Scientist: A methionine on one of the target's helices, followed directly by a tryptophan, marks this site on a bacterial JAB domain-containing protein.

The target sequence is: MKDLFDYYEGEQERCGLIIDGAIFETPNVHPDPKEGFEIDAADVVRYIDQIEGIWHTHPGASSVLSGADKAYMEMWPDVSHFIVGLEGITEYKVENGVVLDANHIPR

The starting design, a two-helix minibinder, is: NKEEFIKKLKRLENLLKIYNTLEEFAKKYIDKSYSRIRKSAERIARALKEIIEELLEEIWEILQ

Folding the sequences together gives this model.
């Protein structure tokens, strides 16, 4: 997933899906996209059978998850979660309702 | 046919698992701390419920 580094650009959080091993960007529909991300429910439903992962970027910040990120990941326990930060990409997974660091790709 | 029926059952199992997870999430975060995320889960769950109902009708038609 190191190609997610190509999406680390701009001052707003970017987000999307991993579908069939490929990165698929979705519009960030959060009302304050500098501070958070939201994938439109229509995009989620459209690809619901194909989602393997969910990703977003932290402009100007690390790949460490926030409390809101942790809550979001609990909603999707069966997919991989990727946060792109200044220092690298951290993959998170949910196991038995617990969000865990699963992998890290340094810049 | 049998292959189509099995595919629909597997899809139903997956969608039900996702639906149940979203419903449990909404219950867990009923306080106002993450209301945007909770409301997004509720919207997705409503849309999934419609898809699941449609899929159940399709399965029923195959069984007839």
């Amino acid at each position: 997933m190191k190609d997610l580094f190509d999406y680390y650009e701009g001052e707003q959080e970017r987000c999307g899906l991993i579908i069939d091993g490929a990165i698929f960007e979705t519009p960030n529909v959060h009302p304050d996209p500098k501070e958070g991300f939201e994938i439109d429910a229509a995009d989620v439903v459209r690809y619901i059978d194909q989602i393997e992962g969910i990703w977003h970027t932290h402009p100007g910040a690390s790949s460490v998850l926030s409390g809101a990120d942790k809550a979001y990941m609990e909603m999707w326990p069966d997919v991989s979660h990727f946060i792109v930060g200044l220092e690298g990409i951290t993959e998170y997974k949910v196991e038995n309702g617990v969000v865990l660091d699963a992998n890290h790709i340094p810049r | 046919n049998k292959e189509e029926f099995i595919k629909k059952l597997k899809r139903l199992e997956n969608l039900l698992k996702i639906y149940n997870t979203l419903e449990e999430f909404a219950k867990k975060y009923i306080d106002k701390s993450y209301s945007r995320i909770r409301k997004s889960a509720e919207r997705i769950a409503r849309a999934l419920k419609e898809i699941i109902e449609e899929l159940l009708e399709e399965i029923w038609e195959i069984l007839q």

Colleague: That methionine, the target's Met75, meets both binder helices. Every structure and binding effect we discuss is computed rather than measured.

Scientist: What happens with R36W, R43Q, A47K and L48K, all in the binder's second helix?

Colleague: Predicted affinity falls sharply. In the parent sequence, the best design so far, Arg36 and Arg43 form salt bridges with target Glu38, while Ala47 and Leu48 touch target Val45 and Ile48. The substitutions remove those charges and put lysines against hydrophobic surface, but with no reliable pose, none can be singled out.

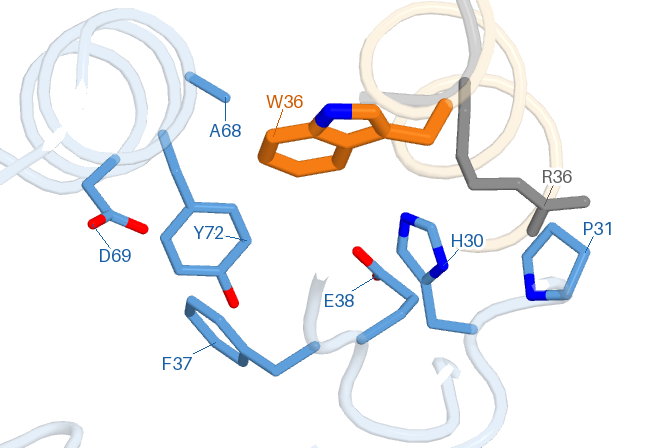
R36W near target Pro31 and Glu38, with the old side chain gray, the new one orange and target residues blue. Each close-up shows one of several predicted models, with close polar atoms joined by dashes; a bond that most other predictions lack is treated as absent in the text.

Scientist: How about I18K, F25W, Y29N and R36A?

Colleague: The modelled interface deteriorates. Trp25 gains a hydrogen bond to the backbone of target Ala71, but Lys18 loses target Trp76, Asn29 makes no lasting contact, and Ala36 cannot pair with target Glu38. The losses presumably outweigh the gain.

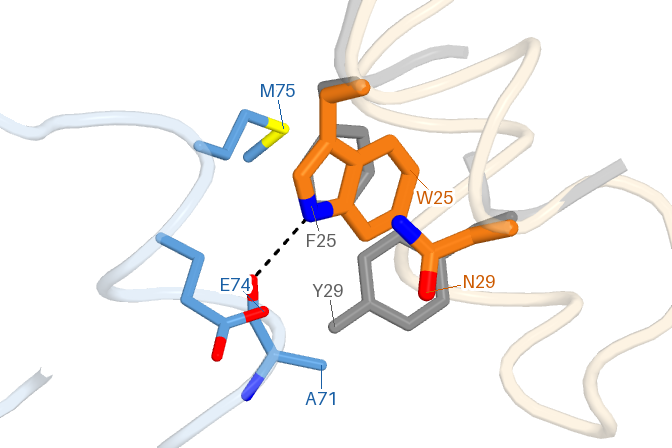
F25W and Y29N beside target Ala71, Glu74 and Met75.

Scientist: And T21V, Y34F, I37V and L48W?

Colleague: These are predicted to weaken binding greatly. The original residues touch target Pro77, the stretch from Gly67 to Met75, and Ile48. A bulky tryptophan might crowd that last contact, but the design has no dependable pose to show it.

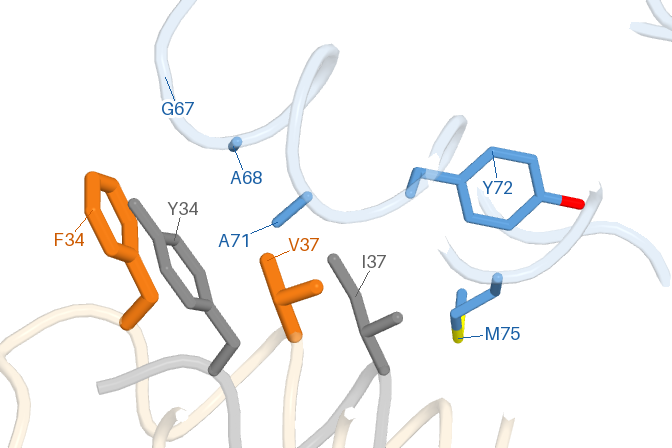
I37V and Y34F near target Ala68, Tyr72 and Met75.

Scientist: What does A47L do alone?

Colleague: It is predicted to boost binding, and joins the parent sequence. Alanine touches only target Val45, whereas leucine also reaches target Ala41. The longer side chain plausibly covers more of that helix, although binder Leu48 loses its contact with target Ile48.

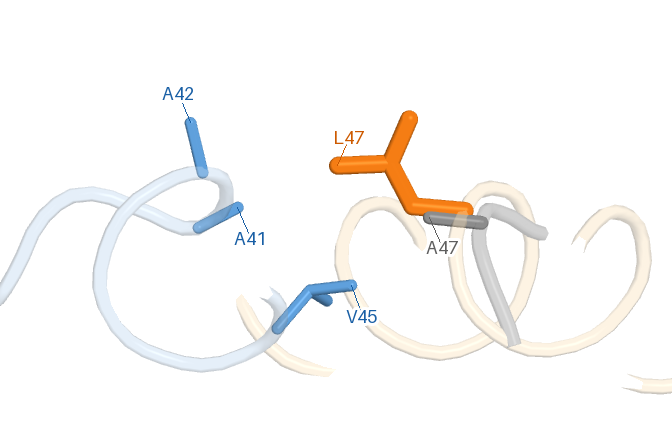
A47L beside target Ala41, Ala42 and Val45.

Scientist: What about L22T, in the first helix?

Colleague: Predicted affinity falls. Leucine rests against target Met75 and Trp76, while threonine holds no steady contact. It is probably too short and polar for this hydrophobic patch.

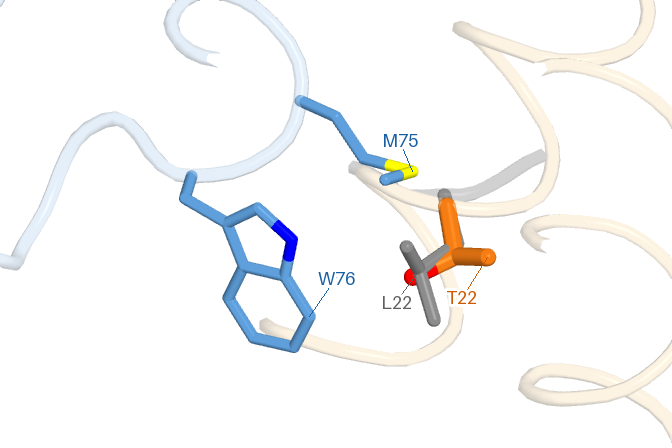
L22T near target Met75 and Trp76.

Scientist: Suppose we combine K32G, in the loop, with R36V?

Colleague: The modelled interface improves, and both carry forward. Val36 keeps arginine's contacts with target His30 and Pro31 but gives up the salt bridge to Glu38, which binder Ser40 now touches. Neither residue at position 32 engages the target. Glycine might ease the turn, but the contacts don't explain the gain.

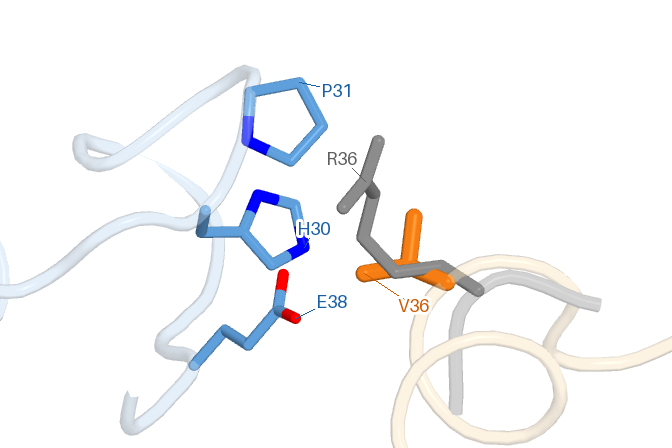
R36V beside target His30, Pro31 and Glu38.

Scientist: And Y34H, also in the loop?

Colleague: Predicted affinity is about unchanged, so the parent sequence stays. Histidine keeps tyrosine's contacts with target Ala68 and Ala71 but loses Gly67, while binder Ser40 gains a hydrogen bond to target Glu38. A smaller ring seems adequate.

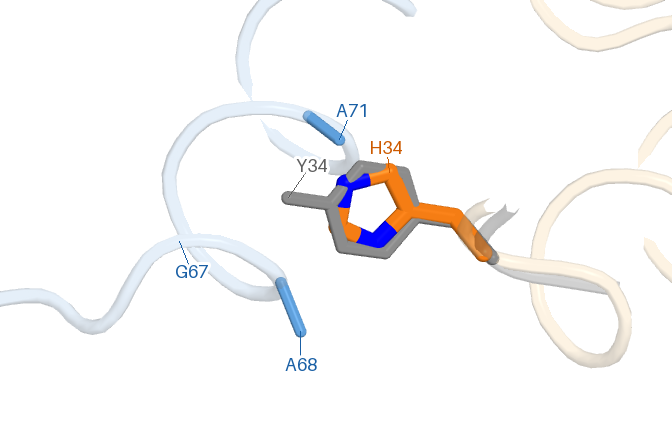
Y34H against target Gly67, Ala68 and Ala71.

Scientist: What if Y34H comes with F25V, I37V and S40N?

Colleague: That design is predicted to strengthen binding, and becomes the parent sequence. Val25 trades target Ala71 for Glu74, and Val37 trades target Ala68 for Ala71, both keeping Met75. His34 retains tyrosine's contacts, and Asn40 hydrogen-bonds to target Glu38. Smaller side chains may let the helices settle better, even with binder Lys28 now near the like-charged target Lys70, but the credit belongs to the group.

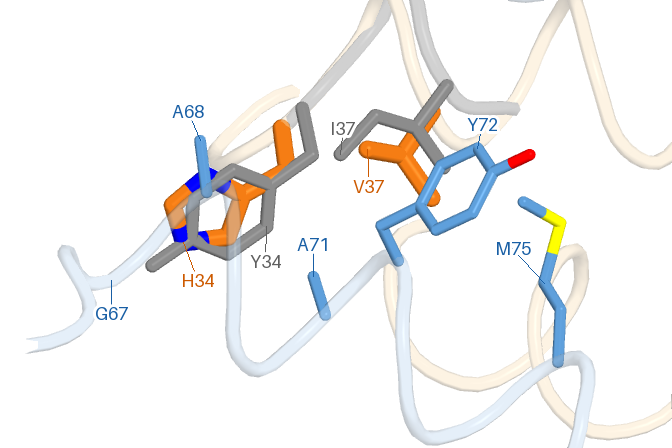
I37V and Y34H near target Ala68, Ala71 and Met75.

Scientist: How does I44Y fare?

Colleague: It is predicted to impair binding. Tyrosine keeps isoleucine's contacts with target Ala41, Val44 and Trp76, adding Met75 and a hydrogen bond to the Ile39 backbone. However, binder Val36 leaves target His30 and Pro31, and Asn40 loses its hydrogen bond. The larger residue may displace the start of the second helix.

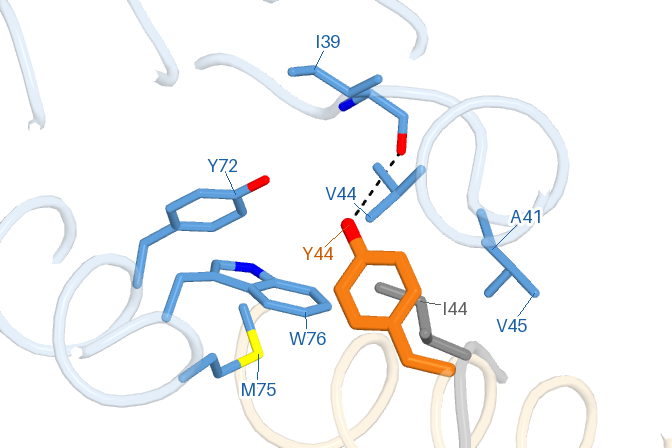
I44Y among target Ile39, Val44, Met75 and Trp76.

Scientist: What comes of R11N, K17I, V25A and H34M?

Colleague: The modelled interface deteriorates badly. The first two substitutions erase salt bridges to target Asp49 and Asp78. Ala25 loses target Glu74, and Met34 loses target Ala71. Weakened charge pairing and thinner packing could both contribute.

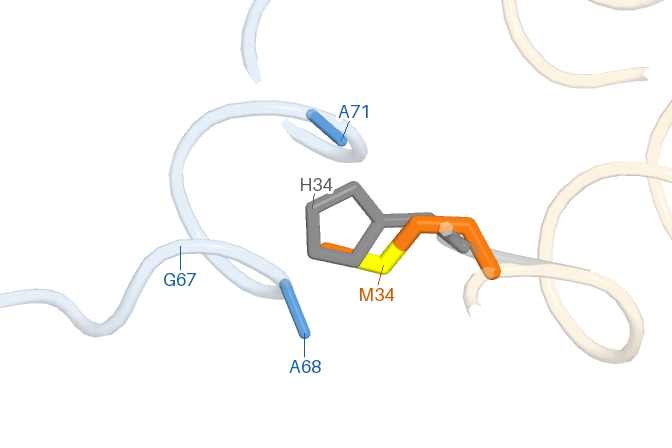
H34M beside target Gly67, Ala68 and Ala71.

Scientist: And L22R, V36N, N40D and I44P?

Colleague: Predicted affinity falls steeply. No credible pose emerges, so chemistry is the only guide. Arginine replaces a hydrophobic contact with target Met75, asparagine puts a polar group by target Pro31, aspartate could repel target Glu38, and proline may disrupt the second helix.

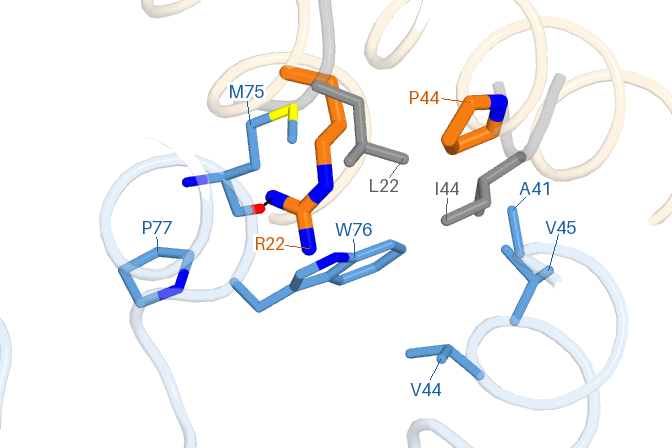
I44P and L22R near target Val44, Met75 and Trp76.

Scientist: What about Y29Q by itself?

Colleague: It is predicted to diminish binding severely. Tyrosine lies against target Ala71 and hydrogen-bonds to Glu74, whereas glutamine only grazes Ala71 and misses that bond. A rigid ring bearing a hydroxyl apparently supplies packing and polar contact together.

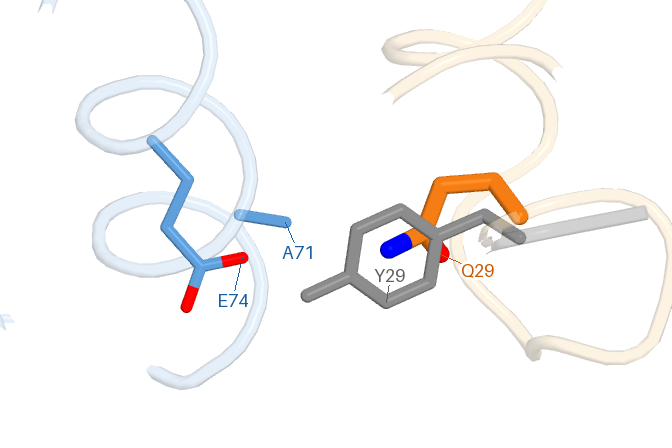
Y29Q near target Ala71 and Glu74.

Scientist: Back at position 44, what does I44R do?

Colleague: The modelled interface deteriorates. Arginine still touches target Ala41 and Val44, reaches Met75 and hydrogen-bonds to Tyr72, but loses Trp76. Placing a charge here may be costly and, as with tyrosine, an added hydrogen bond doesn't seem to compensate for a larger, more polar residue.

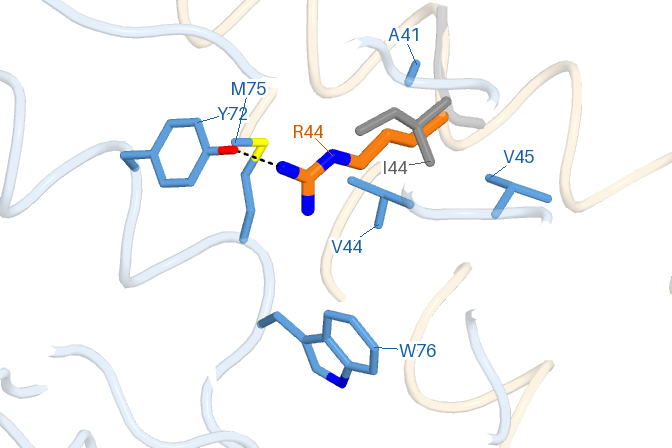
I44R among target Val44, Tyr72, Met75 and Trp76.

Scientist: And L47E?

Colleague: Predicted affinity holds roughly steady, and leucine stays. Glutamate merely brushes target Ala41, Ala42 and Val45, where leucine packs against Ala41 and Val45. The contacts don't explain that tolerance, though length may matter more here than hydrophobicity.

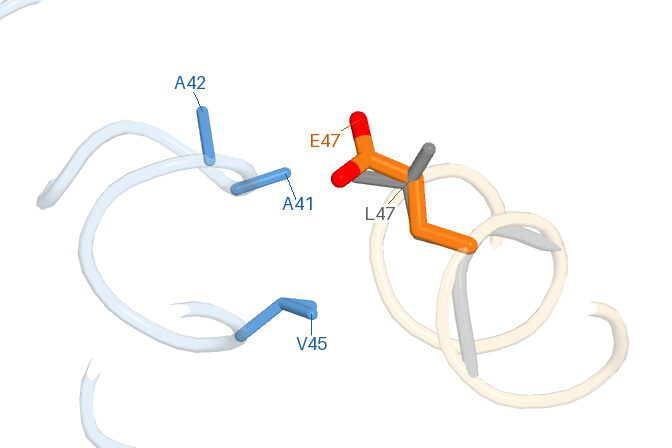
L47E beside target Ala41, Ala42 and Val45.

Scientist: How do R11E and Y29F do together?

Colleague: They are predicted to impair binding heavily. Glu11 replaces the salt bridge to target Asp49 with a like-charge encounter. Phe29 keeps target Ala71 but has no hydroxyl for Glu74. Either change, or both, could be responsible.

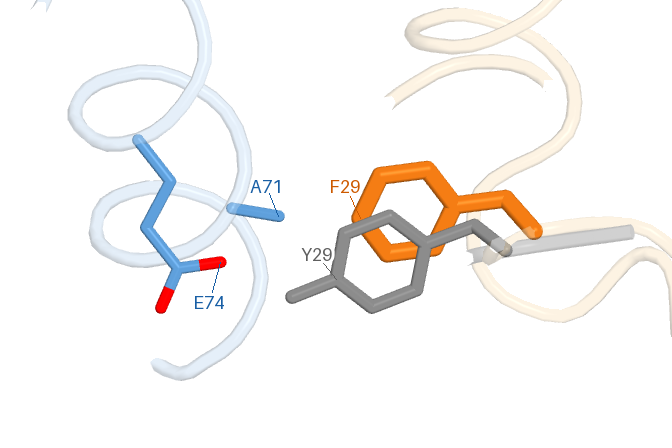
Y29F beside target Ala71 and Glu74.

Scientist: What about V25A on its own?

Colleague: This is predicted to weaken binding. Alanine keeps target Met75 but loses valine's contact with Glu74. Binder Ala41 and Ile44 also lose target Met75 and Trp76, respectively, suggesting that too small a residue here loosens the surrounding packing.

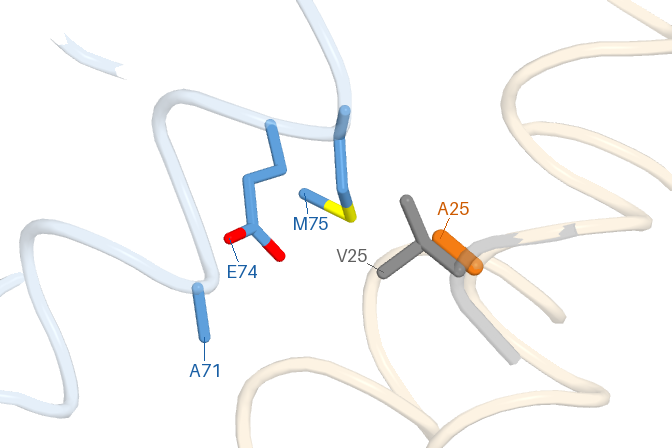
V25A near target Ala71, Glu74 and Met75.

Scientist: And R11K?

Colleague: The modelled interface is about as good as before, so arginine stays. Lysine preserves the salt bridge to target Asp49, though not the packing against it. The positive charge is probably what counts.

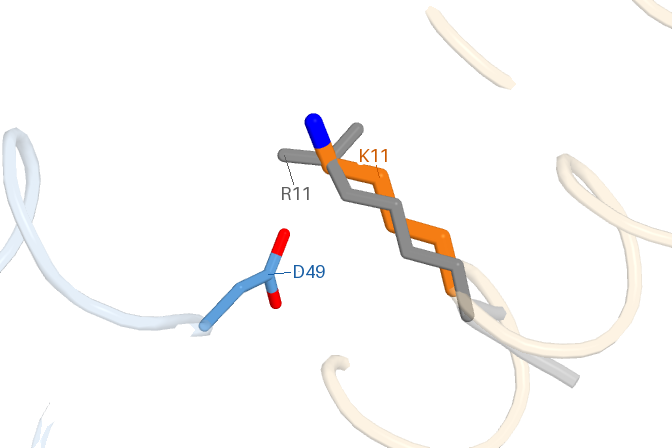
R11K beside target Asp49.

Scientist: Which design is best overall?

Colleague: The one carrying F25V, K32G, Y34H, R36V, I37V, S40N and A47L. Its predicted binding is far better than the starting design's, and its interface is modelled with confidence.

Its sequence is: NKEEFIKKLKRLENLLKIYNTLEEVAKKYIDGSHSVVRKNAERIARLLKEIIEELLEEIWEILQ

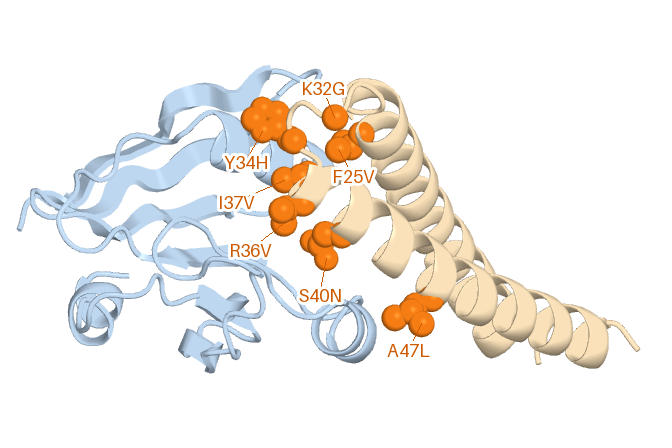
The final complex, with the target pale blue, the binder pale orange and side chains that differ from the start as orange spheres.

Scientist: So what does this target want from a binder?

Colleague: The predictions favor a hydrophobic center around target Met75 and Trp76, supplied by binder Ile18, Leu22, Val25, Val37 and Ile44. Alongside it, they favor tyrosine at binder position 29 for target Ala71 and Glu74, and a positive charge at 11 for target Asp49. Binder Lys17 and Arg43 pair with target Asp78 and Glu38, and Asn40 hydrogen-bonds to Glu38, though none is tested alone. Position 34 accepts tyrosine or histidine, and 47 accepts leucine or glutamate.

They argue against threonine at 22, alanine at 25, glutamine at 29, and bulky or charged residues at 44, even when those add a hydrogen bond. More tentatively, avoid an acid opposite target Asp49.